# A minibinder against an NlpC/P60 domain-containing protein

The starting design is a 63-residue helical minibinder that rests two of its helices against an NlpC/P60 domain-containing protein from Gammaproteobacteria. All structures and binding effects described here are computational predictions, not measurements.

Target sequence: MNTVPKHTQEHILALARRCLLTPFRHQGRQIGIGLDCAGVAFYILDQLGLPYTDLTGYPRTPYKGMLKAAMDAQPSLRPVATPEPGDILLMRITRAPQHVAIYSGLIDGHPHIIHSYSTVEKVVEHVIDADWRARIIQAYRITP

Starting binder: GASSEELLQRALERFYKWLYEKKRKLGGKVPEEEFEKWLEENPDARDNPWIRRIIEFLFKFLR

Modelled complex:
Amino acid sequence: MNTVPKHTQEHILALARRCLLTPFRHQGRQIGIGLDCAGVAFYILDQLGLPYTDLTGYPRTPYKGMLKAAMDAQPSLRPVATPEPGDILLMRITRAPQHVAIYSGLIDGHPHIIHSYSTVEKVVEHVIDADWRARIIQAYRITP
Amino acid sequence: GASSEELLQRALERFYKWLYEKKRKLGGKVPEEEFEKWLEENPDARDNPWIRRIIEFLFKFLR
């Protein structure tokens, strides 16, 4: 069982929350200027000094399986069955067939995510309801 | 540094707890008047421009 230490979870979430209100930008990689969903995850990995393979040249709407394959190939990510705070969630969204978000844990008993959400055009944090929960395909743990 | 991010996390946790309690109690959207009272009661969020901007946006998005 590979439970993440609490201080590491807190550090990951602090990095994710630094991204809040960054505008959405396709393939954006610059906190404060523009991030897409993968950009938030890569910002965190970059700030932790962990190796990662950035996604280049992907279309605005990734085709089926493209994002999962990229996440599965990441050197610092390991798939896990049960999400813990700080994990990266691969998700389905009707308009965007694949998406990633940071699981920020339970707040007042409710699970939350942080993500660059194109519908709102910013990085936001919000509760995940049953509809959002049903979209979770795979959780990935950041392996320091 | 790290204390600024810790302050944001603590303020956000209080904000979410307050918001969800108010939504349950009111059965609908939380009025801006209630948020103004919350800011008065939470001066660490009110008086920090970075924290305030984030929480003001999240309130408009989630209210």

Binder helix 1 runs from the target's helical residues Ala14 and Arg18, past Ile107 and Asp108, to the strand residues His112 and Glu125. Binder helix 4 covers the target's loop residues Leu20 and Leu21 and the stretch from Val120 to His126. Each mutant is built on, and compared with, the best design so far, called the template. Substitutions are always in the binder.

## Aromatic residues on both helices

The first mutant is Tyr16Phe + Tyr20His, in helix 1. Tyr16 lies against the target's Ile107, His112 and Glu125 and hydrogen-bonds to Glu125, while Tyr20 touches and hydrogen-bonds to His112. Once the pair is introduced, the binder is predicted to become much weaker, with no reliable placement on the target. Phenylalanine lacks the hydroxyl that could bond to Glu125, a plausible cause, though this mutant cannot separate the two substitutions.

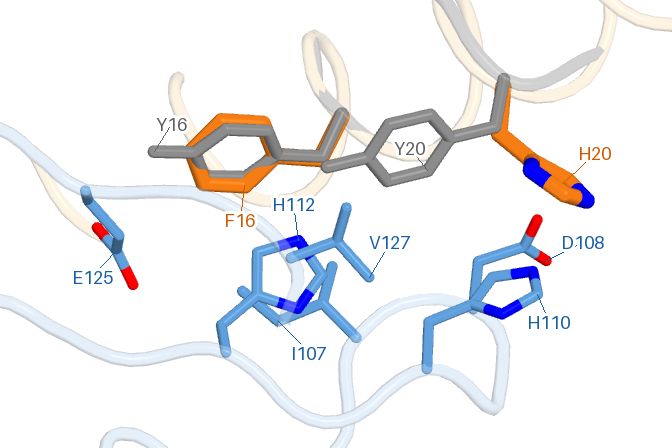
Tyr16Phe + Tyr20His overlaid on the template's pose near target His112 and Glu125, with old side chains gray, new ones orange and target residues blue. Only one of the repeated predictions is pictured each time, with dashes for its possible hydrogen bonds; the description keeps to bonds found in a majority of the models.

Phe57Tyr + Lys60Glu alters helix 4, where Phe57 sits among the target's Leu21, Val120, Lys122 and Val124, and Lys60 has no lasting contact. Introduced into this binder, the pair is a predicted setback for binding. Tyr57 loses Val120, and Glu60 stays clear of the target. A hydroxyl may suit this largely nonpolar patch poorly, but the charge reversal could also contribute.

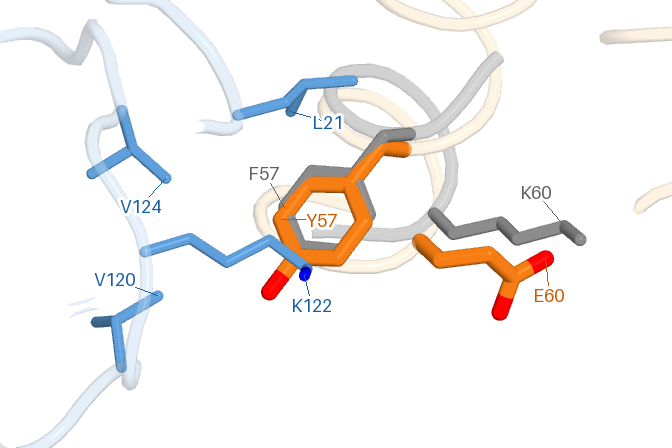
Phe57Tyr + Lys60Glu with target Leu21, Val120, Lys122 and Val124.

Gln9Ser + Tyr20His replaces a glutamine that only grazes the target's Arg17, along with the tyrosine bonded to His112. Predicted affinity goes up, and this mutant becomes the template. Ser9 hydrogen-bonds to Arg17, His20 touches and hydrogen-bonds to the target's His110, and the binder's Glu13 gains a salt bridge with Arg17. The short serine may leave room for Arg17 to settle between these partners, although neither substitution can be credited alone. Since His20 is tolerated here, suspicion for the earlier loss falls on Tyr16Phe.

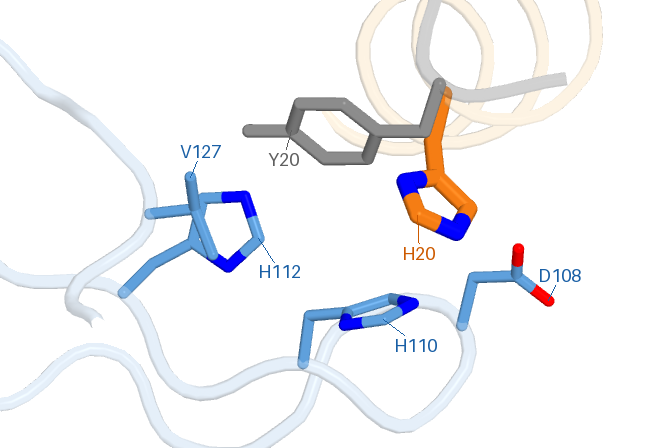
Tyr20His with target Asp108, His110, His112 and Val127.

## Helix 4 and the Arg17 patch

Arg53Glu reverses the charge of a helix 4 residue that leans on the target's Leu21. Once it is introduced, the modelled binder becomes neither appreciably tighter nor weaker, and the template stays. Glu53 only brushes Leu21, which suggests that neither the positive charge nor that contact matters much.

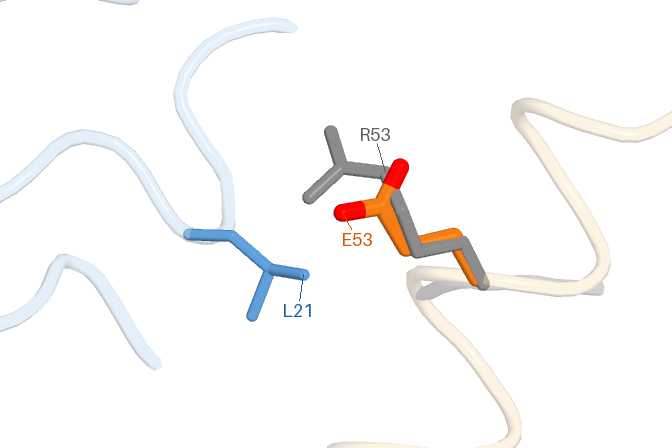
Arg53Glu beside target Leu21.

Pro31Ala + Phe61Ala changes a loop proline with no regular target contact and a ring that covers the target's Val120, Val124 and His126. The pair is a large predicted setback for binding, and the model finds no dependable pose. Alanine cannot fill the space of a phenyl ring, so lost nonpolar burial is the likely cause, though removing the proline might also loosen the binder's fold.

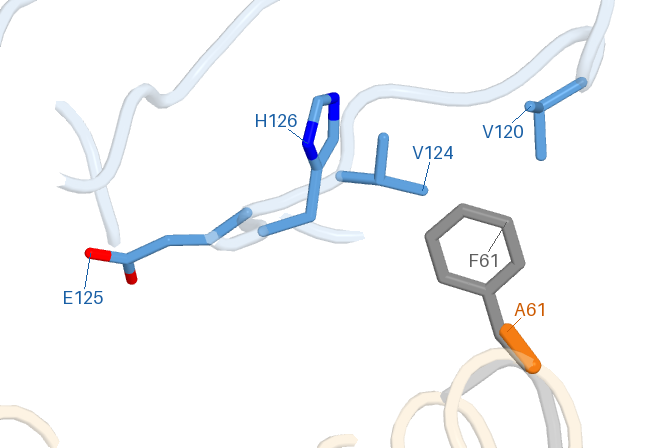
Phe61Ala overlaid on the template's pose, with target Val120, Val124 and His126.

Ser9Trp puts the largest side chain in place of the serine bonded to the target's Arg17. Predicted affinity goes down. Trp9 touches Arg17 and Ile107, but the hydrogen bond disappears, and the binder's Leu12 and Glu13 both lose Arg17, salt bridge included. The indole seems to gain its own contacts by crowding out a more useful network.

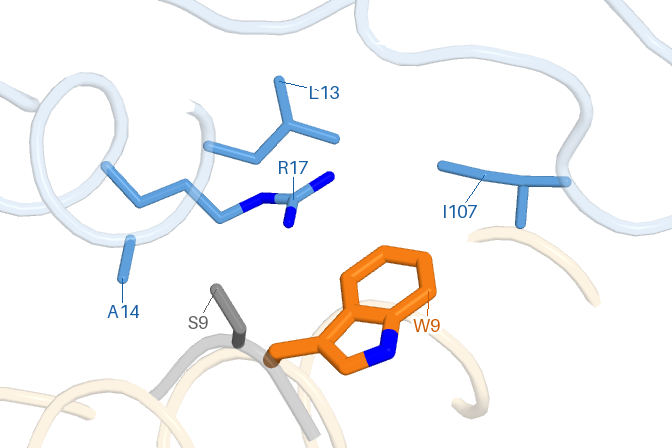
Ser9Trp among target Leu13, Ala14, Arg17 and Ile107.

Leu62Phe enlarges the residue that meets the target's His126 at the end of helix 4. With it, the binder is expected to become weaker. Phe62 reaches Val124 as well as His126, but helix 1 changes too: Tyr16 moves its hydrogen bond from the Glu125 side chain to that residue's backbone, and Glu13 loses its salt bridge with Arg17. The extra bulk probably shifts how the whole binder sits.

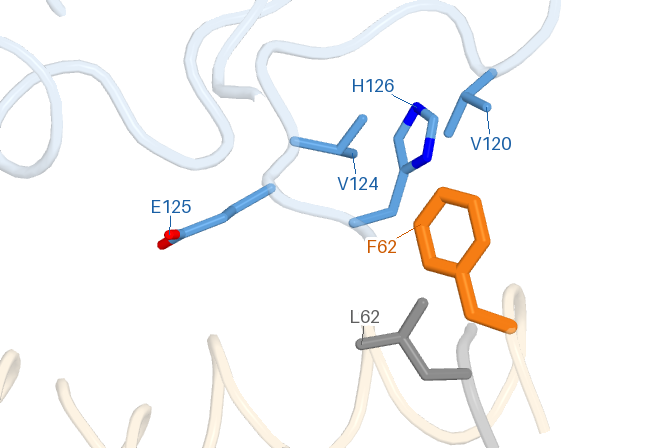
Leu62Phe with target Val120, Val124, Glu125 and His126.

Arg53Tyr offers an aromatic ring where arginine rests on the target's Leu21. This is a major setback for predicted binding, leaving the binder's position uncertain. Since glutamate is tolerated, the loss of arginine is an unlikely cause. A rigid ring may fit where flexible chains do only with difficulty, but the contacts do not show why.

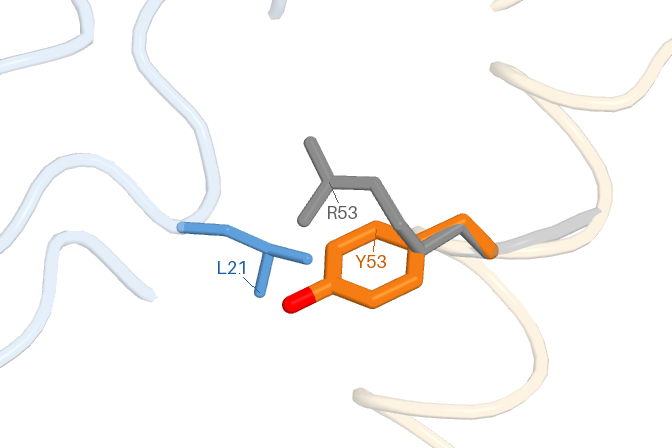
Arg53Tyr overlaid on the template's pose beside target Leu21.

Lys17Tyr + Leu62Glu changes both helices, replacing the lysine that touches the target's Asp108 and the leucine on His126. Predicted affinity falls steeply, and no trustworthy complex emerges. Either substitution could be responsible: one removes a positive charge beside an aspartate, and the other turns a nonpolar contact into an acid near the target's Glu125.

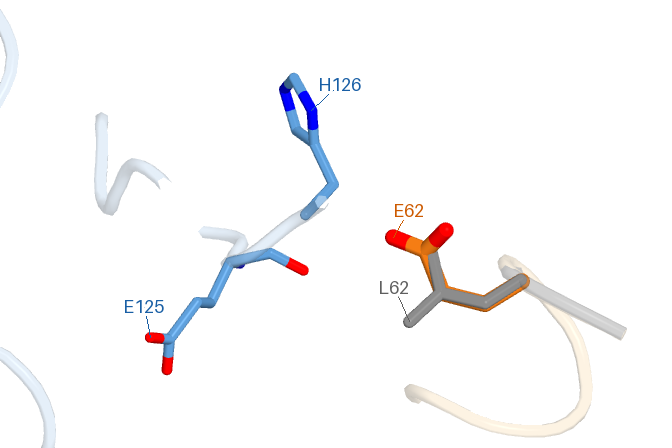
Leu62Glu overlaid on the template's pose near target Glu125 and His126.

## The N-terminus and helix 1

Ala2Met + Leu7Glu changes two residues, in the N-terminal loop and early in helix 1, that make no sustained contact with the target. Once they are introduced, the binder is predicted to become tighter, and both are carried forward in the template. Neither new side chain settles on the target, so direct contacts do not explain the gain. Glutamate near the start of a helix can stabilize it, which is one possible indirect effect.

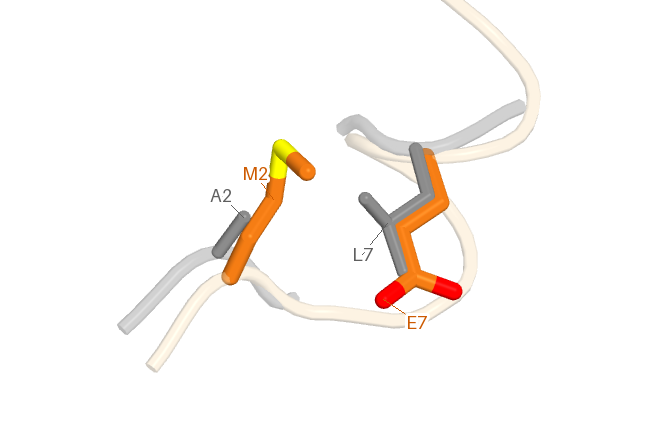
Ala2Met + Leu7Glu, with no target residue near enough to be drawn.

Ser9Tyr + Tyr16His alters two hydrogen-bonding residues. In this template Ser9 touches the target's Ala14 and bonds to Arg17, while Tyr16 lies on Ile107 and His112 and bonds to Glu125. The pair is a severe predicted setback, with no convincing binding pose. Tyrosine may crowd Arg17 as tryptophan appears to, and histidine may be too short to reach Glu125, but their shares cannot be separated.

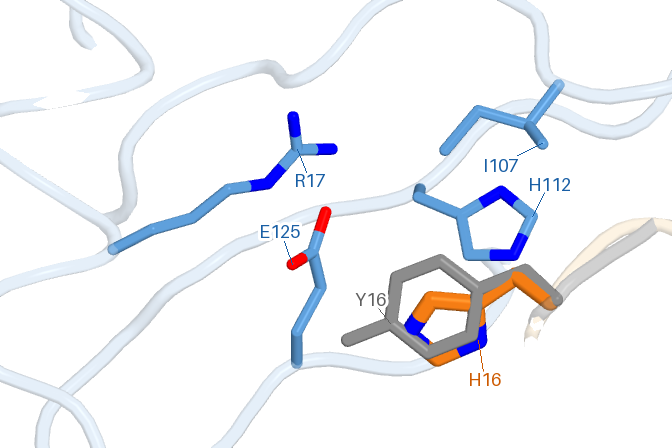
Tyr16His overlaid on the template's pose, with target Arg17, Ile107, His112 and Glu125.

Ser9Glu places a negative charge where serine meets the target's Ala14 and Arg17. Predicted affinity goes down sharply. Glu9 hardly reaches Arg17 and forms no salt bridge, while the binder's Leu8 and Glu13 lose their hold on that arginine. New contacts from Phe57 to the target's Val120 and Val124 do not compensate. Together with the other variants here, this suggests that position 9 needs a small side chain more than a complementary charge.

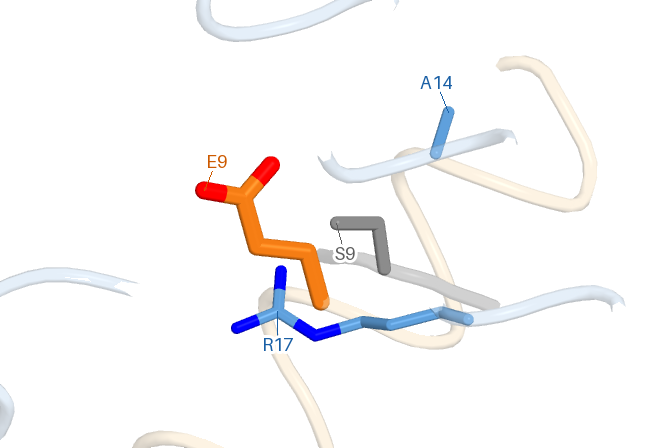
Ser9Glu beside target Ala14 and Arg17.

## The C-terminal end of helix 4

Leu62Lys puts a positive charge on the residue lying against the target's His126. Once it is introduced, the binder becomes far weaker in the prediction and cannot be placed reliably. The nearby Glu125 apparently offers no rescue. With phenylalanine also unfavorable, and glutamate part of an unfavorable pair, this position seems to want a nonpolar side chain of moderate size.

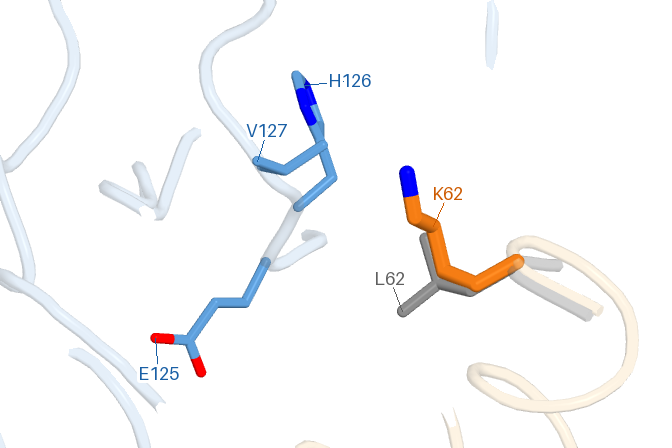
Leu62Lys near target Glu125, His126 and Val127.

Leu58Gly removes a side chain that only skims the target's Leu20 and Glu125. It is a large setback for computed binding, and the model settles on no clear pose. Such light contacts hardly account for the loss. Glycine favors helices poorly and leaves a gap, so it may unsettle the helix that presents Phe57 and Phe61.

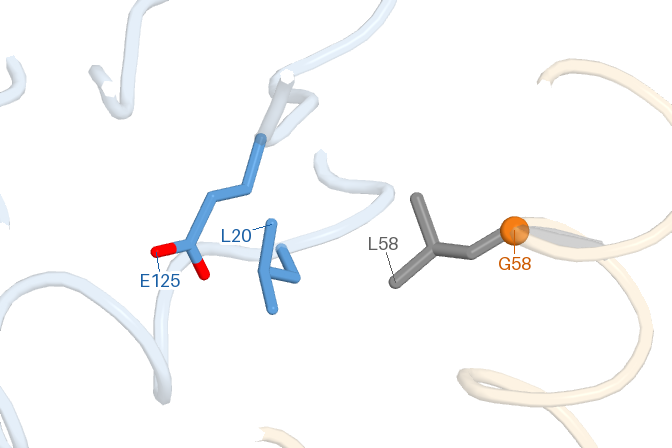
Leu58Gly overlaid on the template's pose, with target Leu20 and Glu125.

Phe57Tyr, this time alone, adds a hydroxyl to the ring that now touches the target's Leu21 and Lys122. Predicted affinity drops greatly. Tyr57 keeps both partners, so the contacts do not explain the drop. The hydroxyl may be partly buried without a hydrogen bond, and in this template the substitution is unfavorable even without Lys60Glu.

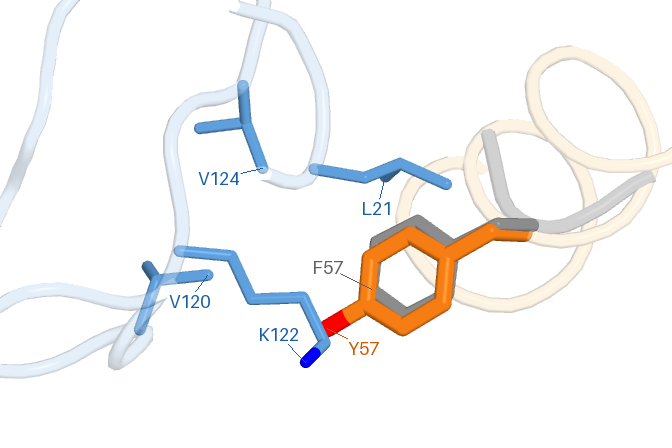
Phe57Tyr with target Leu21, Val120, Lys122 and Val124.

Phe57Leu exchanges that same ring, between the target's Leu21 and Lys122, for a smaller aliphatic group. With it, the binder is predicted to become much weaker, and its placement is no longer credible. Being nonpolar is apparently not enough. Taken with the tyrosine results, this points to a site that suits the size and flat shape of an unsubstituted phenyl ring.

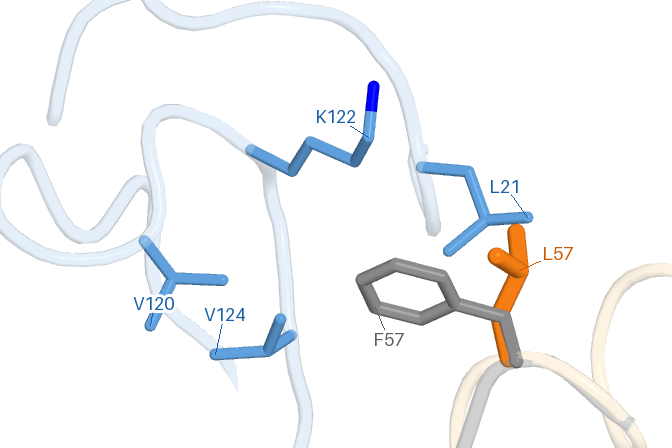
Phe57Leu overlaid on the template's pose, with target Leu21, Val120, Lys122 and Val124.

Leu58Met gives a longer, unbranched side chain to the position that skims the target's Leu20 and Glu125. Introduced into this binder, it is a predicted improvement and is kept. Met58 lies firmly against Glu125, His20 gains contact with the target's Asp108, and Tyr16 lets go of His112. Methionine probably reaches surface that leucine cannot, while supporting the helix as glycine would not.

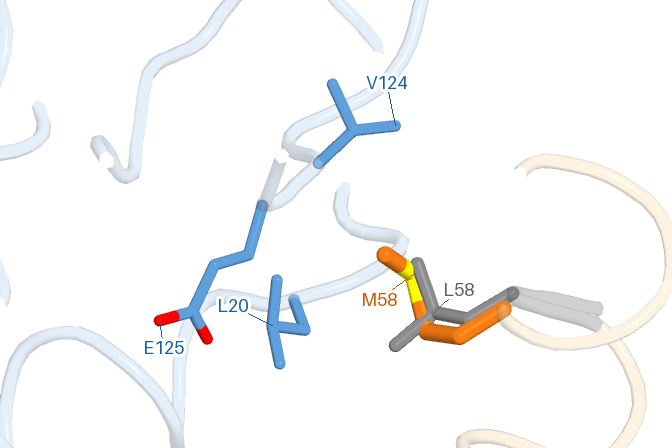
Leu58Met with target Leu20, Val124 and Glu125.

## What this target wants from a binder

The best design overall carries Ala2Met + Leu7Glu + Gln9Ser + Tyr20His + Leu58Met. It is predicted to bind far better than the start, and its interface is modelled with confidence.

Final binder: GMSSEEELSRALERFYKWLHEKKRKLGGKVPEEEFEKWLEENPDARDNPWIRRIIEFMFKFLR

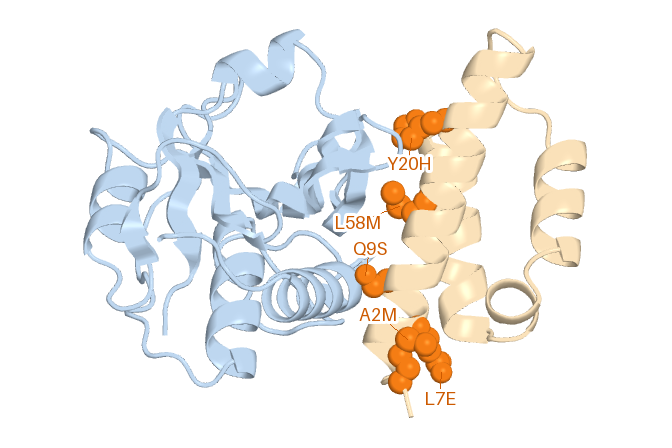
The whole final complex, with the target pale blue, the binder pale orange and side chains that differ from the start as orange spheres.

On helix 1, the predictions favor a small hydrogen-bonding residue at position 9, so that Ser9, Glu13, Leu8 and Leu12 can all engage the target's Arg17. They appear to favor tyrosine at 16, bonded to the target's Glu125, although it is only ever replaced as part of a pair. His20 fits among the target's Asp108, His110 and His112, bonding to His112 in the final model, and the binder's Lys17 and Arg24 provide positive charge beside Asp108.

On helix 4, the predictions favor closely fitted nonpolar side chains: phenylalanine at 57 against the target's Leu21 and Lys122, methionine at 58 against Glu125, and leucine at 62 against His126. They probably also favor a large ring at 61, over Val120, Val124 and His126. Position 53 accepts a flexible side chain of either charge, and positions outside the interface, such as 2 and 7, can matter too.

The predictions argue against bulk or glutamate at 9, tyrosine at 53, tyrosine or leucine at 57, glycine at 58, and charge or extra bulk at 62. Be especially wary of a substitution that gains a local contact at the cost of the network around the target's Arg17.